# Antibody Fv variants against CCR4-NOT subunit 3 like protein

The target was CCR4-NOT transcription complex subunit 3 like protein, from Protostomia.

Target sequence (residues cited without a prefix): MQIRREIERCLKKVSEGVETFEDIWQKVHNATNTNQKEKYEADLKKEIKKLQRLRDQIKTWMASIKN

Starting Fv (heavy chain H: and light chain L:, each numbered sequentially): VH: QVQLVQSGAEVKKPGSSVKVSCKASGGSLSNSRVSWVRQAPGQGLEWMGWISVRRGRTNYAQKFQGRVIITADESSNTAYMELNSLKSEDTAVYYCAKEEYDFTISDRLTIYRFLGIWGQGTMVTVSS VL: DIVLTQTPLSLPVSLGDQASISCRSSQSLLDGDGDNYLHWYLQKPGQSPKLLIYKASNRASGVPDRFSGSGSGTDFTLKISRVEAEDLGVYFCSQSSLYQPRTFGAGTKLELK

A model of the two together, with the target as the first chain:
Amino acid sequence: MQIRREIERCLKKVSEGVETFEDIWQKVHNATNTNQKEKYEADLKKEIKKLQRLRDQIKTWMASIKN
Amino acid sequence: QVQLVQSGAEVKKPGSSVKVSCKASGGSLSNSRVSWVRQAPGQGLEWMGWISVRRGRTNYAQKFQGRVIITADESSNTAYMELNSLKSEDTAVYYCAKEEYDFTISDRLTIYRFLGIWGQGTMVTVSS
Amino acid sequence: DIVLTQTPLSLPVSLGDQASISCRSSQSLLDGDGDNYLHWYLQKPGQSPKLLIYKASNRASGVPDRFSGSGSGTDFTLKISRVEAEDLGVYFCSQSSLYQPRTFGAGTKLELK
């Protein structure tokens, strides 16, 4: 089914996004420069928003399957 | 399901090095972390470190910093742990484990990691 | 490092008994979202460890419902409602707190009387 393939595609993106989030989180923790830390915190916010959008998309597709 | 198969038992002399392999089948390690855990005879479990396979990023327990090298080869789906300057105290079964995760998204992201799939273990005996 | 203290270290039982194993953490394992960084593993004789419980109370795939985990913060409990022969072995708690090296409890050996 087309929707099932889309859910699977999003789940793969979530897996990659989790690793990206943790890499950036480590950079925030290790930053010694205020400008560098602020850059990584901004990158972290972007990654969280990306994962939120993927979760919301999956929820929407899961709801349409219930019908 | 992913399975992890480790290289065979090794007998080593003090001062030498050992490199244990951990090959995955049934799934890719690329977006995973692999941890290494050892267990001395009759003892508990001791975490040594992990590698993020695709990214090559490592984290070592302080006790092993400078003696352990954890690597991975994404194309062969295999992780490796090398322990240098072996001592008799390093006699143990060495396990690899694929990390699995759970996560929660609310106003923040929280990630929980645990050792979901373990290899069969590799006995390394260090004796003169 | 976060120290996990398991009690008892040895737990002799008869088949069909209830069993209870405690794990106490030197620091809180509770996250702001209400979940805990505490996991349980079972190592059967001659085998590698296997995940039993994750996030204090969630059973891993294929784990019978006679196993239950509870607790939060610093005090955690693993219960087995009716011990079967396949449950014998050593139980380890483990923590995966952020910014901390992973640690294990010393283990609780579940064995026949």

All structures and binding outcomes here were predicted by computation, and none was measured.

1. H:N31D + H:R33L + H:L109R scored below the starting design, which remained the running best. Originally, H:Arg33 formed salt bridges with Glu19 and Glu22, H:Leu109 lay against Phe21 and Leu51, and H:Asn31 grazed Ser15, Glu16 and Glu19. The variant could not be placed reliably on the target. Lost salt bridges, an acid near glutamates and a charge on a hydrophobic patch were all plausible causes.

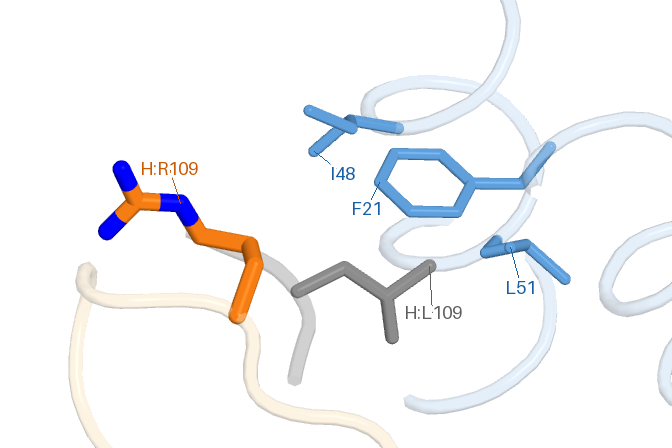
H:L109R is overlaid on the earlier pose, with the old side chain gray, the new one orange, and target Phe21, Ile48 and Leu51 blue. Dashes in these pictures mark polar contacts in a single prediction; the text counts only contacts that most of the models share.

2. H:F103V raised predicted affinity and became the running best. The phenylalanine had rested on Val14, whereas the valine met Val18. Elsewhere, H:Arg33 gained packing against Glu19, and H:Arg55 lost its packing against Asp23. A branched aliphatic side chain may have fitted this nonpolar stretch of helix better than a ring.

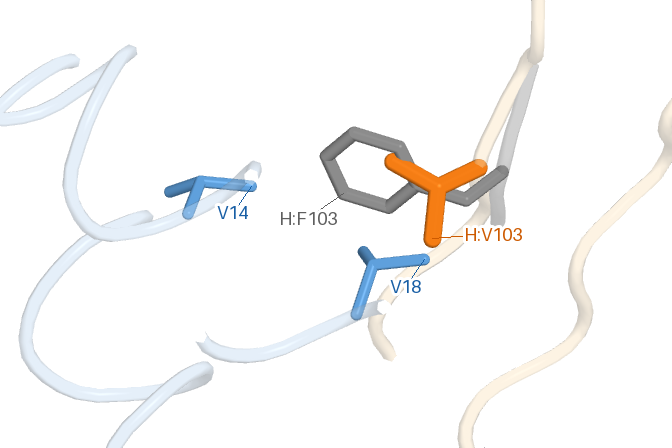
H:F103V is shown with target Val14 and Val18.

3. With H:N31L + H:S52Y, computed binding went up, and both mutations were carried forward. Where the asparagine had hardly reached the target, H:Leu31 lay along Lys12 and Glu16 and made a backbone hydrogen bond to Ser15. H:Tyr52 traded the serine's hydrogen bond to Glu19 for one to Glu16 and leaned on both glutamates. H:Arg57 gained a salt bridge to Glu19 as H:Arg55 lost one to Asp23. Broader coverage of the helix probably contributed, though neither mutation could be credited alone.

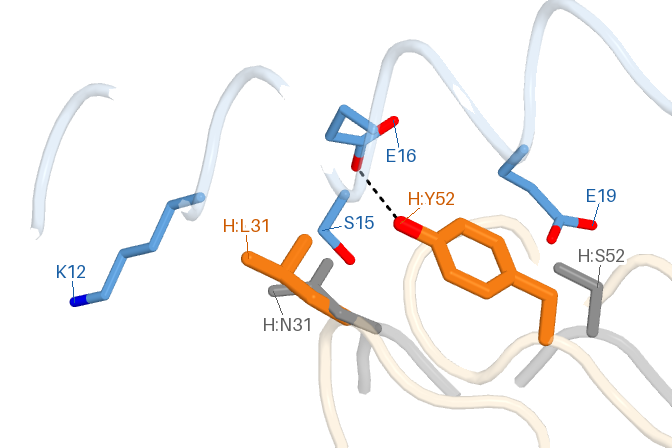
H:N31L + H:S52Y appear beside target Lys12, Ser15, Glu16 and Glu19.

4. H:L31V left predicted affinity about unchanged, so the leucine stayed. Valine touched Ser15 but gave up the backbone hydrogen bond and the contacts with Lys12 and Glu16. New hydrogen bonding from H:Tyr101 to Ser15 may have offset those losses.

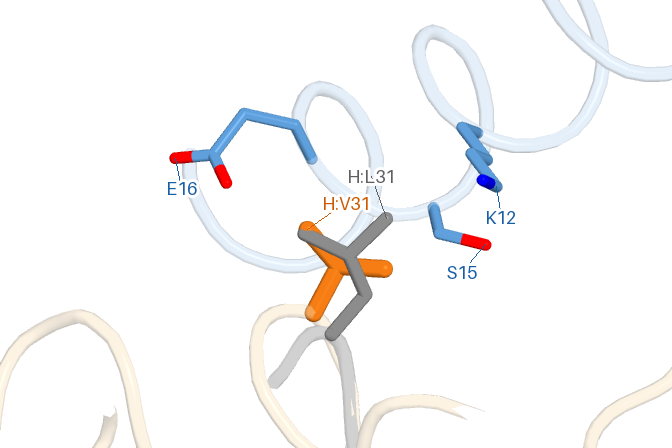
H:L31V is drawn with target Lys12, Ser15 and Glu16.

5. H:R113N scored far below the running best and was dropped. The arginine had formed salt bridges with Glu19 and Glu22 while pressing against the latter, and without it no dependable binding geometry emerged. A short, neutral amide probably could not engage this acidic pair from the same position.

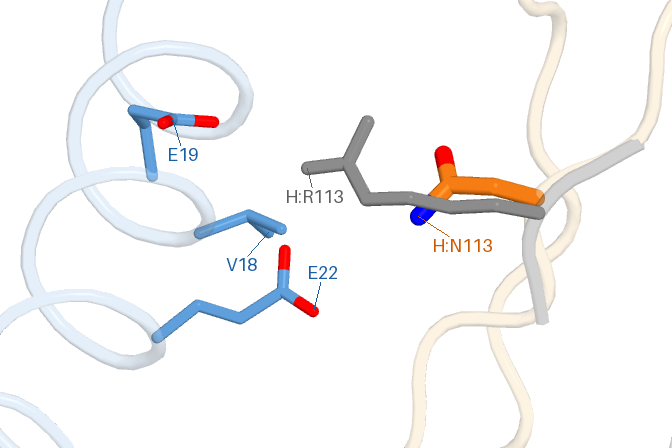
H:R113N is superimposed on the earlier pose, near target Val18, Glu19 and Glu22.

6. H:L109V was expected to help binding and joined the running best. Leucine had contacted Val18, Phe21 and Leu51; valine kept the last two and exchanged Val18 for Ile48. The contact stayed hydrophobic, which suggested that the gain came from a better shape match.

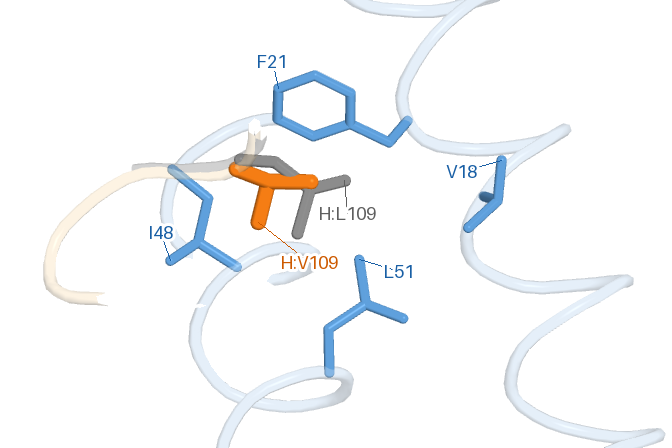
H:L109V is shown among target Val18, Phe21, Ile48 and Leu51.

7. For H:R33Y + H:R113F + L:Y99R, predicted affinity fell sharply, and none of the mutations was kept. Both heavy-chain arginines had paired with Glu19 and Glu22. L:Tyr99 had lain against Trp25, Gln26 and His29, hydrogen bonding to the backbone of the first two. The variant's placement was too uncertain to assign contacts. Removing both positive charges from the glutamates was a likely cause, although the light-chain mutation could also have contributed.

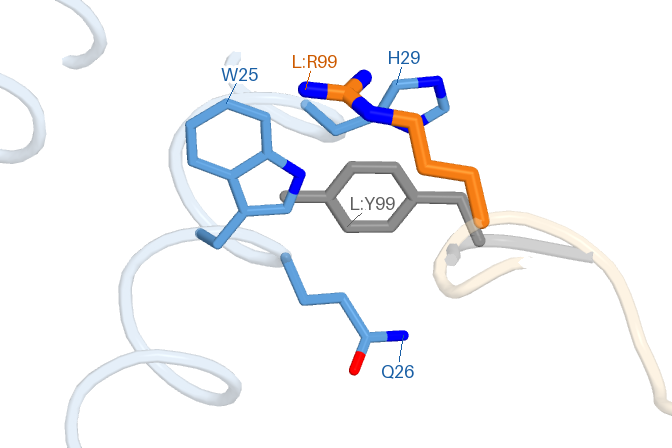
L:Y99R is laid over the earlier pose, with target Trp25, Gln26 and His29.

8. H:Y52V scored about level with the running best, which kept its tyrosine. Valine preserved the packing against Glu19 but lost the hydrogen bond to Glu16. Neighbours may have compensated, since H:Arg33 and H:Arg55 settled against Glu19, and H:Arg55 hydrogen bonded to the Glu16 backbone.

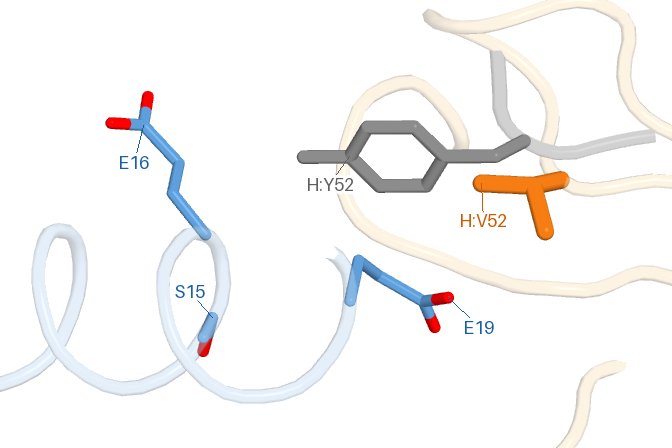
H:Y52V appears with target Ser15, Glu16 and Glu19.

9. H:V103I + H:I111V + H:R113H scored above the running best and replaced it. H:Val103 had sat against Val18, while isoleucine only brushed Val14 and Val18. H:Val111 retained Val18 and Glu22 but let go of Phe21. H:His113 stayed against Glu22, with a hydrogen bond to it replacing the arginine's salt bridges to Glu19 and Glu22. H:Arg57 gained a hydrogen bond to Gln26 and lost its salt bridge to Asp23, and H:Arg33 lost its bridge to Glu19. These thinner contacts did not explain the gain, but arginine was evidently replaceable at H:113 in this combination.

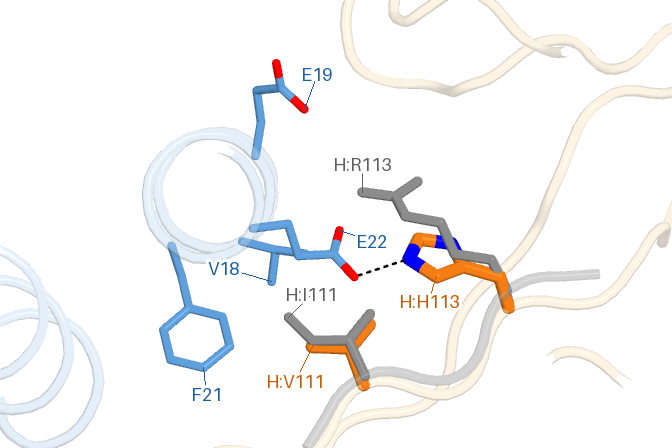
H:I111V + H:R113H are drawn with target Val18, Glu19, Phe21 and Glu22.

10. With H:Y52S + H:R57T, computed binding went down, and the pair was discarded. Serine hydrogen bonded to Glu19, where tyrosine had packed. H:Arg57 had bridged to Glu19, touched Asp23 and hydrogen bonded to Gln26, whereas threonine held no lasting contact. H:Arg54 also lost its salt bridge to Glu16. Losing the long, basic side chain was a reasonable explanation, but its effect was not isolated.

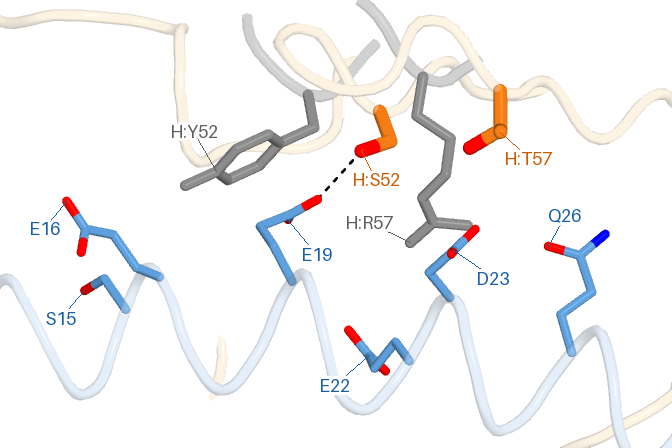
H:Y52S + H:R57T are shown along target Ser15, Glu16, Glu19, Glu22, Asp23 and Gln26.

11. H:L31Y + H:R55H + H:R57K made little difference to predicted affinity and was not adopted. H:Tyr31 covered Lys12 and Glu16 much as leucine had. H:His55 hydrogen bonded to Glu16 in place of a salt bridge and lost the arginine's contacts with Glu19 and Thr20. H:Lys57 no longer reached Gln26 but formed salt bridges with both Glu19 and Asp23, and H:Arg33 regained its bridge to Glu19. Gains and losses may have cancelled.

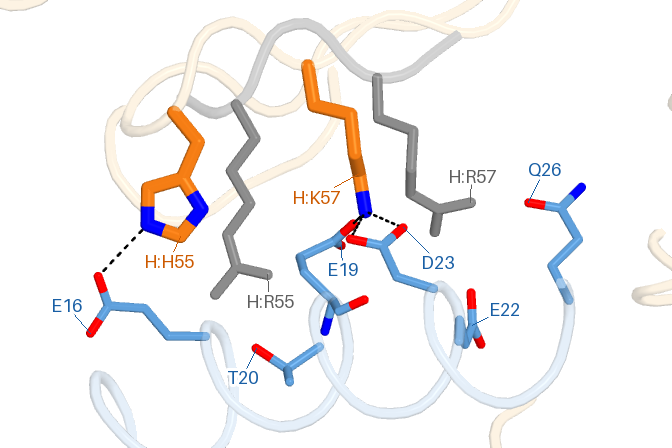
H:R55H + H:R57K appear beside target Glu16, Glu19, Thr20, Glu22, Asp23 and Gln26.

12. Computed binding held roughly steady with H:L31T + L:Y99S, and the running best stood. Threonine kept only Glu16 among the leucine's partners. L:Ser99 still touched Trp25, without the tyrosine's hydrogen bond, and L:Leu98 came into contact with that tryptophan too. Neither of the larger side chains seemed essential.

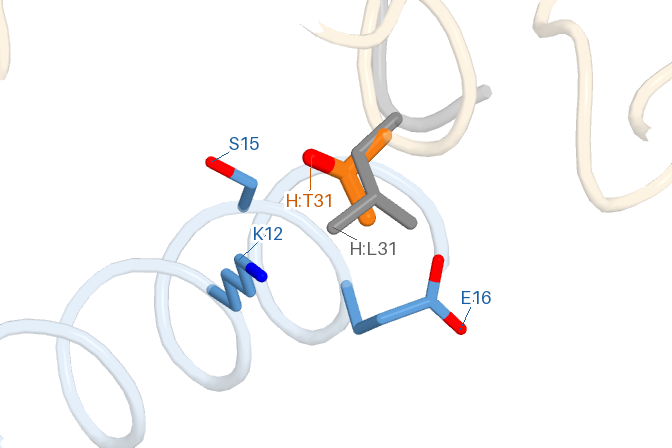
H:L31T is shown with target Lys12, Ser15 and Glu16.

13. H:Y52L was expected to hurt binding and was set aside. Tyrosine had rested against Glu19, which leucine only skimmed. H:Arg55 and H:Arg57 gained salt bridges but lost packing against Thr20 and Asp23, respectively, and the hydrogen bond to Gln26 disappeared. Because valine had been tolerated in an earlier background, leucine's shape was a likelier cause than the missing ring.

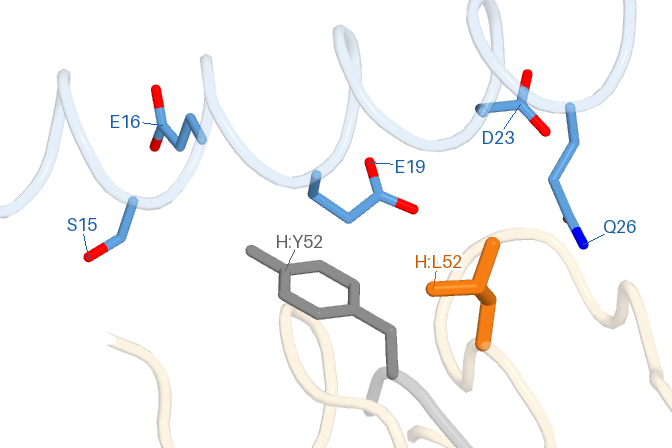
H:Y52L is drawn with target Ser15, Glu16, Glu19, Asp23 and Gln26.

14. H:Y52S + H:I105L scored far below the running best and was rejected. Serine again replaced packing against Glu19 with a hydrogen bond. H:Ile105 had nestled against target Leu51, Gln52 and Arg55, with a backbone hydrogen bond to that arginine; leucine lost both this bond and Gln52. The antibody shifted on the target, and H:Arg57 lost its hold on Gln26. Isoleucine's branching near the backbone may have braced the loop, although the serine, present in variant 10 as well, could have shared responsibility.

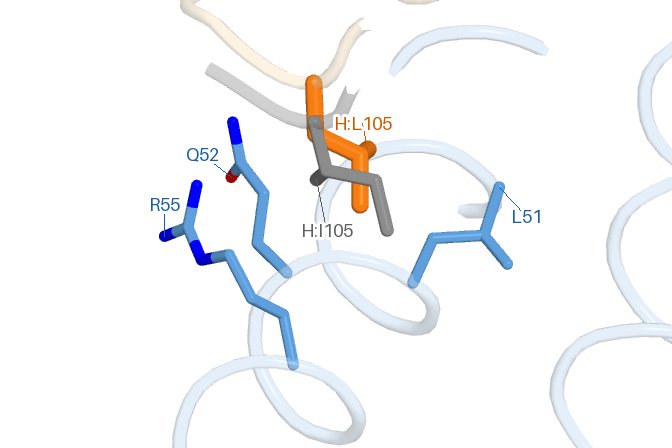
H:I105L appears with target Leu51, Gln52 and Arg55.

15. H:R55L lowered predicted affinity, so the arginine was retained. It had supplied a salt bridge to Glu16, a hydrogen bond to Thr20 and packing against Glu19 and Thr20. Leucine kept only the Glu19 contact, and hydrogen bonds from H:Arg57 to Gln26 and from H:Tyr101 to Ser15 also vanished. Together with the histidine in variant 11, this suggested that the position favored a polar partner for Glu16.

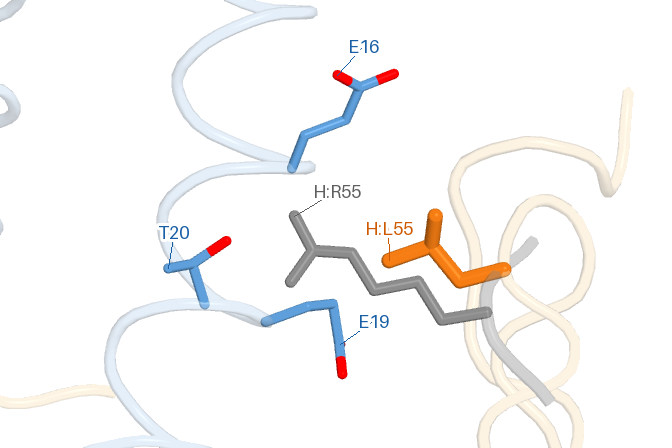
H:R55L is shown beside target Glu16, Glu19 and Thr20.

16. H:L31Y on its own scored about the same as the running best and was not carried forward. Tyrosine maintained the packing against Lys12 and Glu16, but not Ser15. H:Arg33 gained a salt bridge to Glu19 while H:Arg54 lost one to Glu16. The position appeared to accept uncharged side chains of quite different sizes.

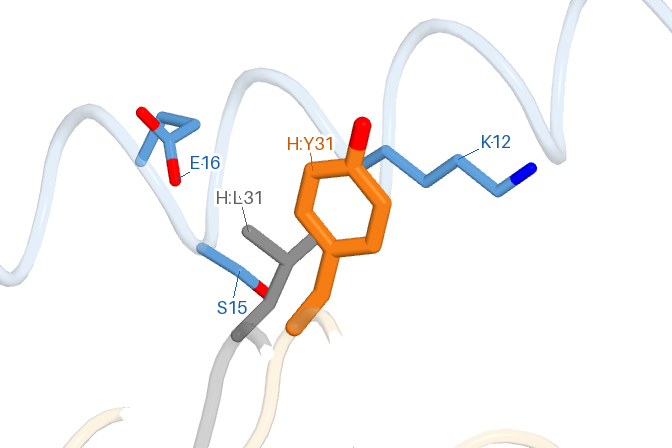
H:L31Y is drawn with target Lys12, Ser15 and Glu16.

The overall best was variant 9, which carried H:N31L + H:S52Y + H:F103I + H:L109V + H:I111V + H:R113H relative to the start. It scored far above the starting design, and its interface was predicted with confidence.

Final sequence: VH: QVQLVQSGAEVKKPGSSVKVSCKASGGSLSLSRVSWVRQAPGQGLEWMGWIYVRRGRTNYAQKFQGRVIITADESSNTAYMELNSLKSEDTAVYYCAKEEYDITISDRVTVYHFLGIWGQGTMVTVSS VL: DIVLTQTPLSLPVSLGDQASISCRSSQSLLDGDGDNYLHWYLQKPGQSPKLLIYKASNRASGVPDRFSGSGSGTDFTLKISRVEAEDLGVYFCSQSSLYQPRTFGAGTKLELK

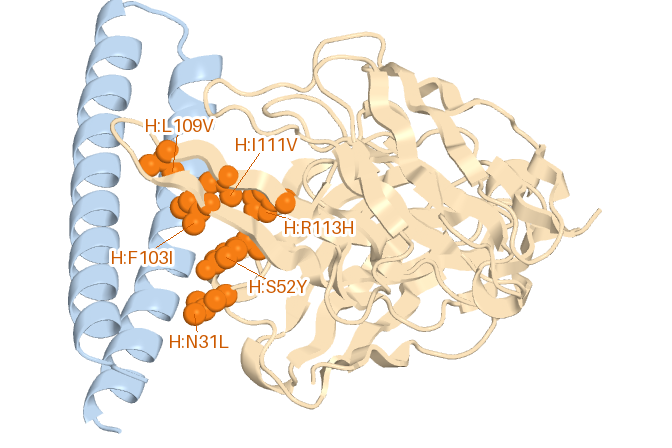
The whole final complex is shown with the target pale blue, the binder pale orange, and side chains that differ from the start as orange spheres.

The predictions favored basic and hydrogen-bonding side chains along the target's acidic stripe of Glu16, Glu19, Glu22 and Asp23. H:Arg33, H:Arg54, H:Arg55 and H:Arg57 supplied the salt bridges, and lysine at H:57 with histidine at H:55 was tolerated in combination. H:113 appeared to need a donor able to reach Glu22, such as arginine or histidine.

On the hydrophobic surface of Val18, Phe21, Ile48 and Leu51, they favored compact, beta-branched residues: valine at H:109 and valine or isoleucine at H:103 and H:111. H:Ile105 and H:Ser106 held the region around Gln52, and H:Tyr101 covered Ser15 and Val18, though the latter two positions were never varied. H:31 was permissive, H:52 accepted tyrosine or valine, and either tyrosine or serine at L:99 met Trp25.

The predictions disfavored asparagine at H:113 and leucine at H:52 or H:55. Less certainly, because these mutations came in groups, they also argued against removing the charge at H:33 or H:57, adding one at H:109, or replacing H:Ile105 with leucine.